Reshaping a nanobody against the bacterial adapter protein ClpS

The surface of ClpS that this nanobody covers is built mostly from helices. Methionine, valine, leucine and aromatic side chains form a greasy patch there, with acidic residues in and around it. ClpS itself delivers proteins to the ATP-dependent Clp protease.

The target sequence: MSSCTSCEVKDQTNTAQLPEWGKRYKVILLNDDVTTMDFVVMILLDVFLKSFDDAVELMFQIHYEGMGIAGVYVKEIAEAKQEQVRQLAAAAGFPLRCTLMQE

The starting nanobody: EVQLVESGGGLVQAGGSLRLSCAASGFTSNNYTMYWYRQAPGKEREWVAAITSKGKTYYADSVKGRFTISRDNSKNTVYLQMNSLKPEDTAVYYCNVLTRDVDGNLYSYWGQGTQVTVSS

Modelled complex:
């Protein structure tokens, strides 16, 4: 009885943050008519740490299918990957789009 | 020093065939992907075909079923067999190699190109 009021406030505050840590997000690259094949391979190697053969294969998947999943991460990491792609594409002058989708 | 030399271009009548070669030198291994690109006068350079280090092949829709890419790793040479040629295939054809060194640096090398002209 003596701990009920303070405990309820603490419990309510603590639970508001927990659901986001376990959620995973697909990081998706979209095809476009301007971004070069070499640039997409570089992104897959350097941002998503794919092997060389996997990066080339995924680049062709994006080309043929219009999109490809570059990786799946917890939210904070997926957002960092998305921002890194945005920065690199902007610096190179390419319109490469990178979106997130909850797994 | 990495060098790429294209050969086999020329003049051919529509419906004919040509075989392009791209001889690569200066690589320390066969771990590279080779690409063929082409550029017609006044147009953007476009991708045509690719072959990976493990021999997997890819083709642009405009050439599927007519062009075949292959590689001979003993000669560090990639070939483009072009059959059923059309006037629309007229372009300078370039080979391109994409490779990654041991430090993870990505390199893209280009040849000087070979002219293919298809007359109607």
């Amino acid at each position: 009885m003596s701990s009920c009021t303070s405990c309820e406030v603490k419990d309510q505050t603590n639970t508001a943050q927990l659901p986001e840590w376990g959620k995973r997000y697909k990081v998706i690259l979209l095809n476009d008519d301007v971004t070069t094949m070499d640039f997409v391979v570089m992104i897959l190697l350097d941002v998503f740490l794919k092997s060389f053969d996997d990066a080339v294969e995924l680049m062709f998947q994006i080309h043929y299918e219009g999109m490809g999943i570059a990786g799946v991460y917890v939210k904070e990491i997926a957002e960092a990957k998305q921002e890194q792609v945005r920065q690199l594409a902007a610096a190179a002058g390419f319109p490469l789009r990178c979106t997130l989708m909850q797994e | 020093e990495v060098q790429l030399v294209e050969s086999g271009g020329g003049l051919v009548q529509a419906g004919g065939s040509l075989r392009l070669s791209c001889a690569a030198s200066g690589f320390t291994s066969n771990n590279y992907t080779m690409y063929w690109y082409r550029q017609a006068p006044g147009k953007e350079r476009e991708w045509v075909a690719a072959i990976t280090s493990k021999g997997k092949t890819y083709y642009a829709d405009s050439v599927k079923g007519r062009f075949t890419i292959s590689r001979d790793n003993s000669k560090n040479t990639v070939y483009l067999q072009m059959n059923s040629l059309k006037p629309e295939d007229t372009a300078v054809y370039y080979c391109n190699v994409l490779t990654r060194d041991v430090d993870g640096n990505l390199y893209s090398y280009w040849g000087q190109g070979t002219q293919v002209t298809v007359s109607s």

Residues are numbered sequentially along each chain, not by an antibody scheme. Every structure and every change in binding described here comes from computation, not from measurement.

At the outset, the binder's Y35, W47, A50 and Y58 gather around target F60, while its CDR3 loop lies across target D38, V41, M42, L45 and F52. Each mutant is made from, and compared with, the best design so far, called the parent sequence.

The first mutant is Y58F/S108N. Binder Y58, in CDR2, rests against target F60 and Y64, and binder S108, in CDR3, hydrogen-bonds to target D38. The pair is expected to weaken the complex greatly. The model finds no reliable placement for the mutant, so the lost hydroxyl and the larger amide cannot be judged separately.

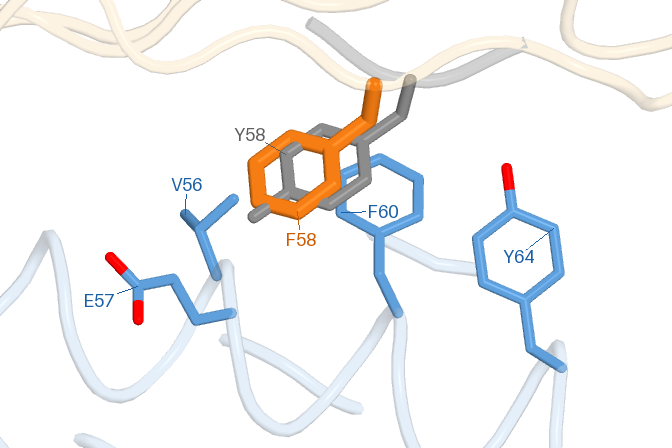
Y58F near target V56, E57, F60 and Y64, with the old side chain gray, the new one orange and the target's residues blue. The close-ups each come from a single predicted structure, whose polar contacts are dashed; only those that persist from model to model count as bonds in the text.

In Y32S/Y58F/L106F, binder Y32 of CDR1 starts out grazing target F52, Y58 lies on target F60 and Y64, and L106 of CDR3 covers target M42 and L45. Introduced together, these replacements give a lower predicted affinity. Binder F58 keeps both aromatic partners and adds target E57, while F106 trades target M42 for D38 and V41. Binder K54 still touches target D53 but loses their salt bridge. That may be part of the cost, though no one replacement can be blamed.

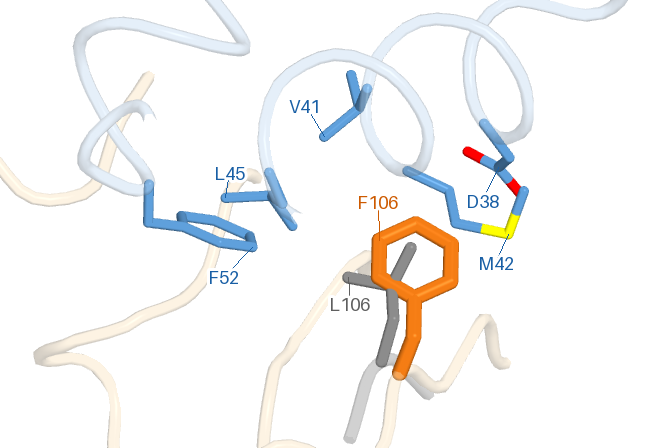
L106F among target D38, V41, M42, L45 and F52.

K56F/S108G changes a CDR2 lysine that brushes target E57 and the serine bonded to target D38. The computed verdict is strongly destabilizing for binding. No dependable pose emerges. Both replacements remove a polar group beside an acidic target residue, and either could matter.

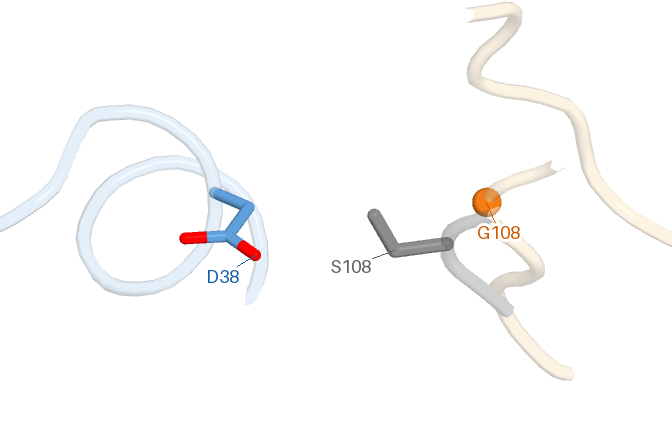
S108G beside target D38.

Y59W/L106Q alters binder Y59, a CDR2 residue with a backbone hydrogen bond to target Y64, and the leucine over target M42 and L45. It would seem from the prediction that affinity ends up much lower. The docking is too uncertain to read. A backbone bond needs no particular side chain, so the contacts offer little explanation for any harm from the tryptophan.

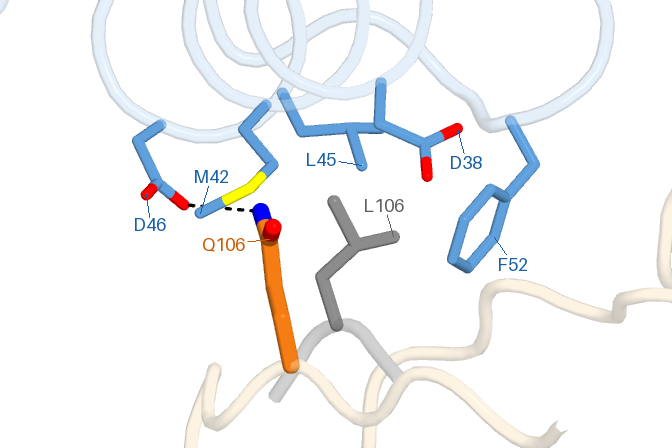
L106Q with target D38, M42, L45, D46 and F52.

S53Y/L106V/S108Y replaces two binder serines, hydrogen-bonded to target D53 and D38 respectively, and shortens the leucine on target M42 and L45. This mutant is predicted to fall far short of the parent sequence. It has no trustworthy pose, and crowding from two large rings in place of small serines is only one possible cause.

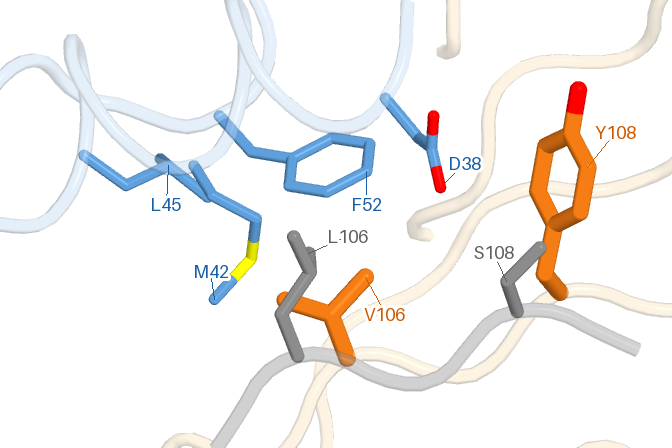
L106V and S108Y near target D38, M42, L45 and F52.

S108G on its own removes the binder hydroxyl that bonds to target D38. In the model, this mutant is likely to bind about as well as the parent sequence, which stays in place. The glycine makes no lasting contact, so the bond appears dispensable. That shifts suspicion for the K56F/S108G result toward K56F, or toward the combination.

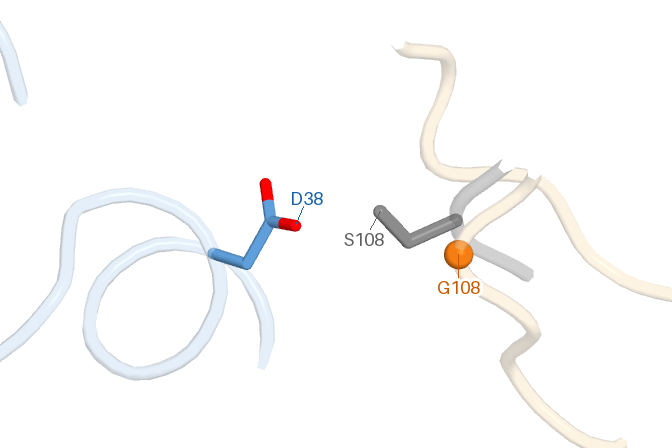
The single replacement S108G next to target D38.

Y32S/D103V changes the tyrosine that grazes target F52 and a CDR3 aspartate with no regular target contact. The pair is expected to strengthen the complex, and it becomes the parent sequence. Binder S32 still only skims F52 and V103 stays clear, but binder R100 now packs against target F52, and K54 against target D53. Shedding a ring may let the loops settle, and shedding a negative charge may suit an acidic surface. The two effects are not separated.

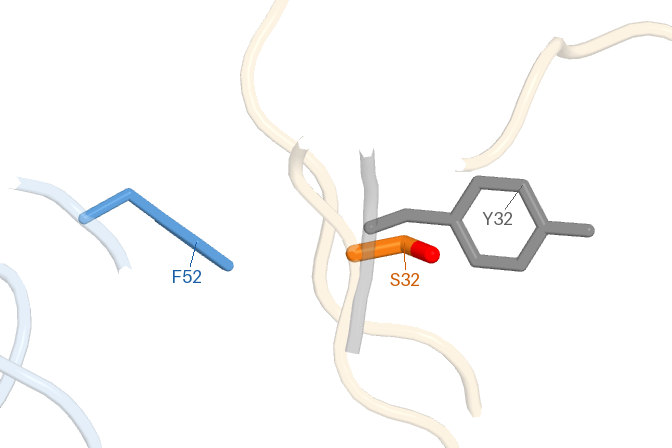
Y32S beside target F52.

S32F puts a ring back where the binder's serine lightly touches target F52. The modelled affinity is severely compromised. The phenylalanine gets no better hold on F52, and neighboring binder N31 loses its packing there. Bulk at position 32 probably disturbs CDR1 without adding useful contact.

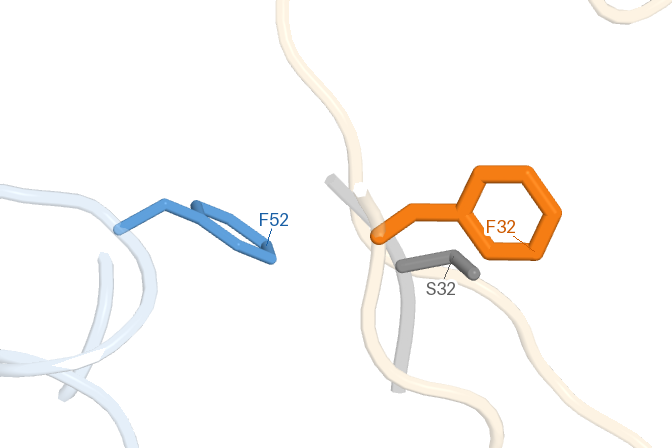
S32F beside target F52.

Y35F/A50V/L98I involves binder Y35 in CDR1 and A50 in CDR2, both against target F60, and L98 in CDR3, against target D38, V41 and F52. The predicted effect on binding is neutral, and the mutant is not kept. Binder V50 stays on F60, F35 moves to target M37 and D38, and I98 exchanges target F52 for M42. Binder Y37 and T52 gain hydrogen bonds to target D38 and D53, while the K54 salt bridge, the Y59 backbone bond and R100's packing on target L45 disappear. Gains and losses seem to cancel.

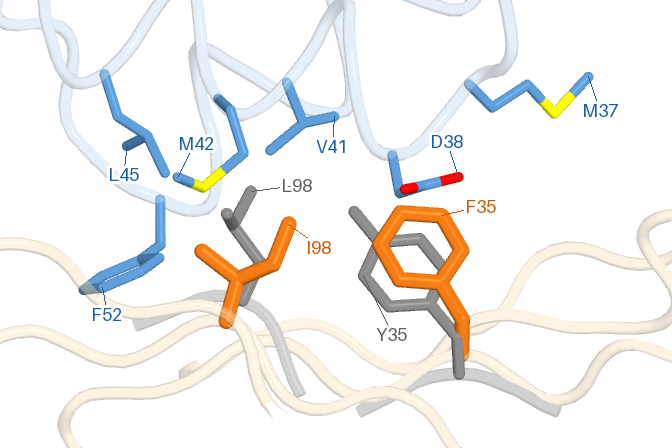
L98I and Y35F with target M37, D38, V41, M42, L45 and F52, the old binder laid onto the new pose.

A50W/K56H/L98N changes the alanine on target F60, the lysine now resting on target E57, and the leucine on target D38, V41 and F52. The calculation leaves affinity far lower, with no convincing pose. Tryptophan may not fit where alanine does, histidine carries less positive charge than lysine, and asparagine is a poor partner for greasy residues. Any of these could contribute.

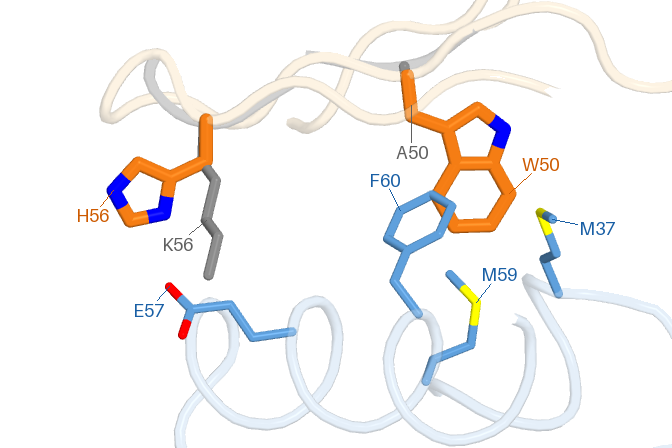
A50W and K56H near target M37, E57, M59 and F60, the mutant laid onto the earlier design's pose.

T33V swaps a hydroxyl for a methyl group on a CDR1 residue that only just reaches target F52 and V56. This binder is predicted to outperform the parent sequence, and it takes over that role. The valine packs properly against both residues, and the hydrogen bond to target D38 passes from binder S108 to Y35. Since threonine and valine are nearly the same shape, the likely gain is a nonpolar group facing a nonpolar patch.

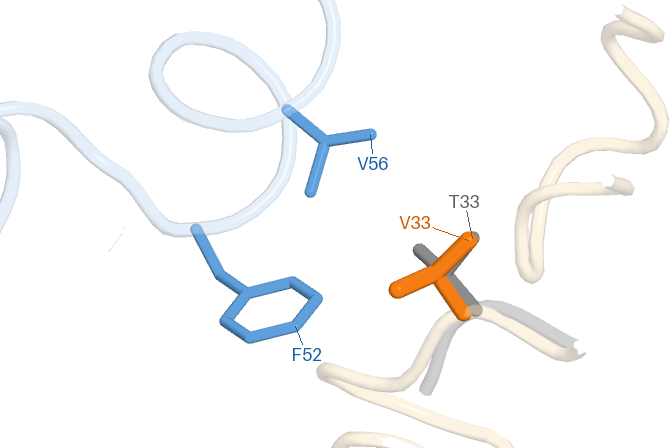
T33V against target F52 and V56.

Y58V/L106G trims binder Y58, on target F60 and Y64, and L106, which at this stage touches target M42, L45 and F52. The mutant is expected to bind far less tightly than the parent sequence. The model cannot settle on a pose, plausibly because packing surface is removed from two parts of the interface at once.

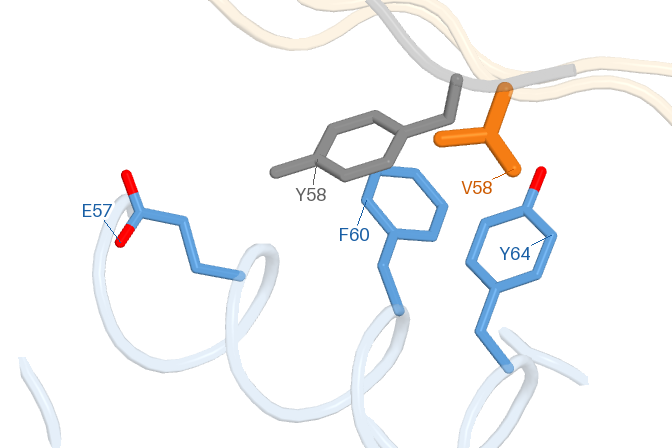
Y58V near target E57, F60 and Y64.

N31D/Y35F/Y58R replaces binder N31, a CDR1 residue on target F52, Y35, bonded to target D38, and Y58, on target F60 and Y64. The complex is predicted to weaken sharply. Binder D31 stays on F52, and R58 keeps both aromatic partners while forming a salt bridge with target E57. However, F35 lies on F60 without the D38 bond, and binder L98 loses target F52. The missing hydroxyl and the added acid are both suspects, and the new salt bridge does not rescue the set.

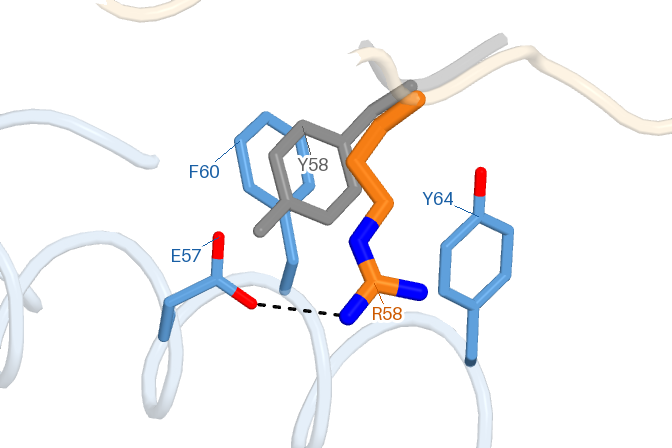
Y58R with target E57, F60 and Y64.

M34I/T99F/N105G changes one CDR1 and two CDR3 residues, none in steady contact with the target. Together they improve the computed affinity, and all three enter the parent sequence. Only binder F99 reaches the target, with a glancing touch on F52. Elsewhere, binder Y35 gains packing on target M37 and F60, and S108 regains its bond to target D38. The benefit may come from how the loops are held, but the direct contacts do not explain it or single out a replacement.

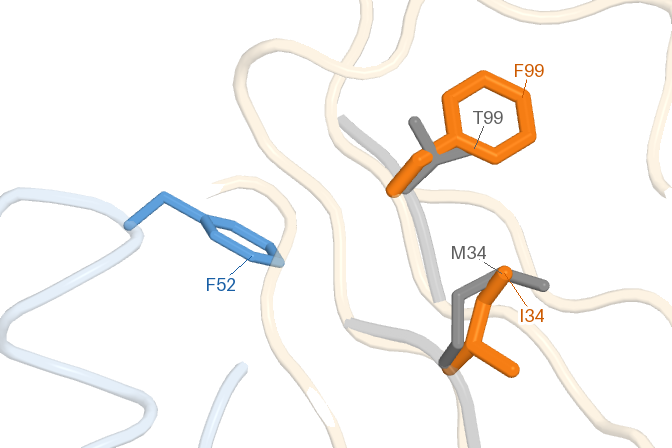
T99F and M34I, with target F52.

Y58E puts an acid in place of the binder ring lying on target F60 and Y64. The modelled verdict is destabilizing for binding. The glutamate still touches both and even hydrogen-bonds to Y64. It probably covers them less well than a ring, and it brings a negative charge close to target E57.

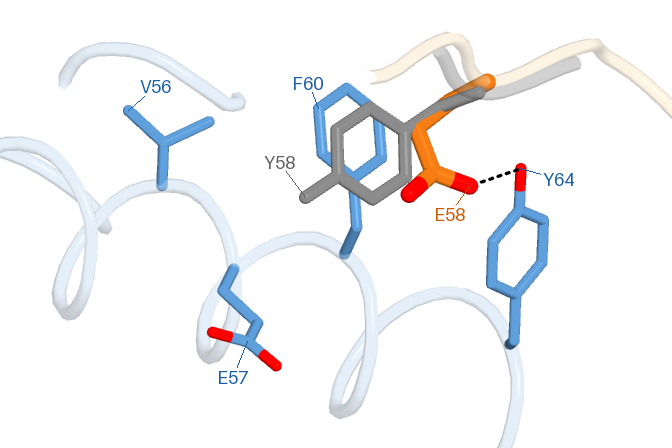
Y58E near target V56, E57, F60 and Y64.

V33L lengthens the binder side chain on target F52 and V56. Predicted affinity seems to stay about where it was, so the valine remains. The leucine keeps both contacts and reaches target F60, but binder Y35 loses its own packing on F60. The site apparently accepts either nonpolar residue, with the extra length merely trading one contact for another.

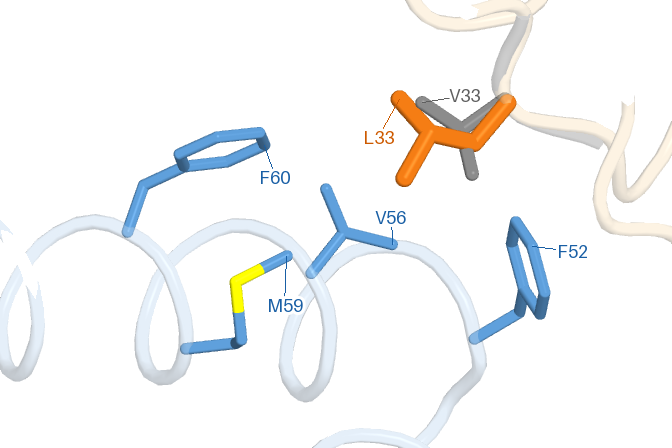
V33L among target F52, V56, M59 and F60.

L106N makes the binder residue over target M42 and L45 polar. In the prediction this mutant matches the parent sequence, and it is not carried forward. The asparagine keeps M42, gives up L45 and hydrogen-bonds to target D46, which may compensate. In CDR2, binder T52 and Y58 gain target V56, while Y58 leaves Y64 and K54 loses its packing on D53. Polarity alone at position 106 therefore seems insufficient to explain the earlier Y59W/L106Q result.

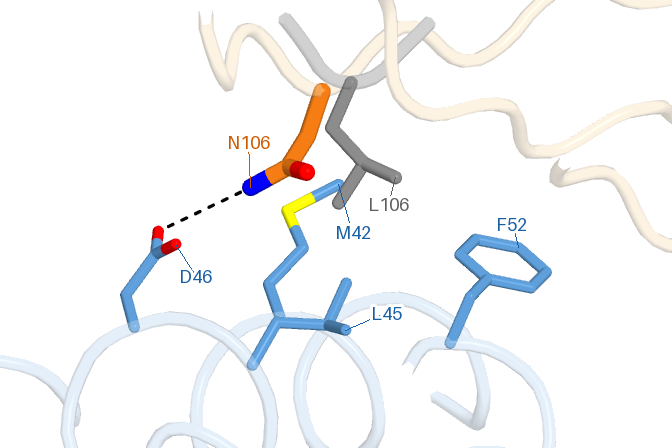
L106N with target M42, L45, D46 and F52.

S32E/L98I/R100T changes the serine skimming target F52, the leucine on target D38, V41 and F52, and a CDR3 arginine that lies across target L45 and F52 and forms a salt bridge with D46. The mutant is expected to bind much more weakly than the parent sequence. Binder T100 retains only F52, I98 loses V41, E32 still hardly meets F52, and Y35 loses its bond to target D38. Removing a positive charge while adding a negative one probably suits this acidic surface poorly, though the lost packing may matter too.

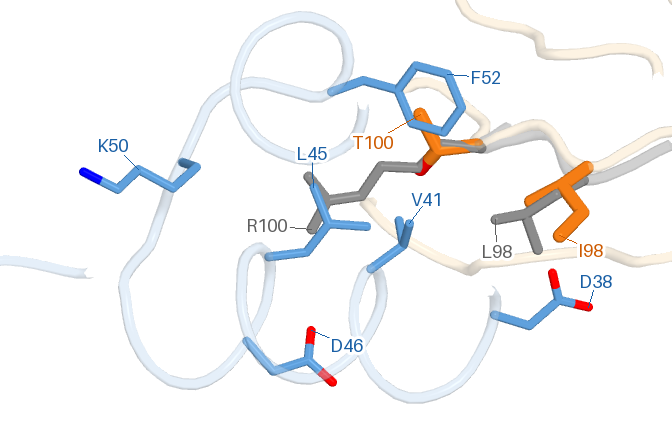
L98I and R100T near target D38, V41, L45, D46, K50 and F52.

The best design overall carries Y32S/T33V/M34I/T99F/D103V/N105G. It is predicted to bind far better than the starting nanobody, and its modelled interface is confident.

Its sequence: EVQLVESGGGLVQAGGSLRLSCAASGFTSNNSVIYWYRQAPGKEREWVAAITSKGKTYYADSVKGRFTISRDNSKNTVYLQMNSLKPEDTAVYYCNVLFRDVVGGLYSYWGQGTQVTVSS

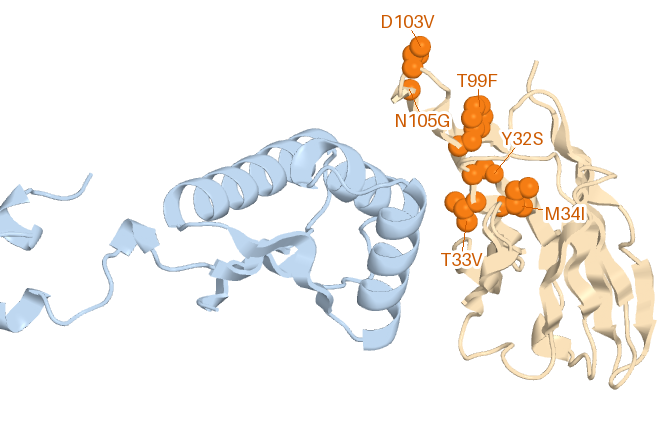
The whole final complex, with the target pale blue, the binder pale orange and the side chains that differ from the start as orange spheres.

The predictions favor a binder that covers the nonpolar patch of ClpS and answers its acids. Binder Y35, W47, A50 and Y58 surround target F60, with tyrosine preferred to glutamate at 58. Binder N31, V33, L98 and R100 cluster on target F52, and position 33 does best with valine or leucine. Positive side chains at binder 54, 56 and 100 pair with target D53, E57 and D46, while the Y35 hydroxyl meets D38 and the Y59 backbone meets Y64. Positions 106 and 108 are more forgiving, accepting asparagine and glycine respectively.

The clearest things to avoid, by these predictions, are a phenylalanine at binder 32, where small serine does better, and an acid at 58. Combinations that remove the binder's positive charges or put large rings in place of its small interface residues also fare badly, although their individual replacements remain untested alone.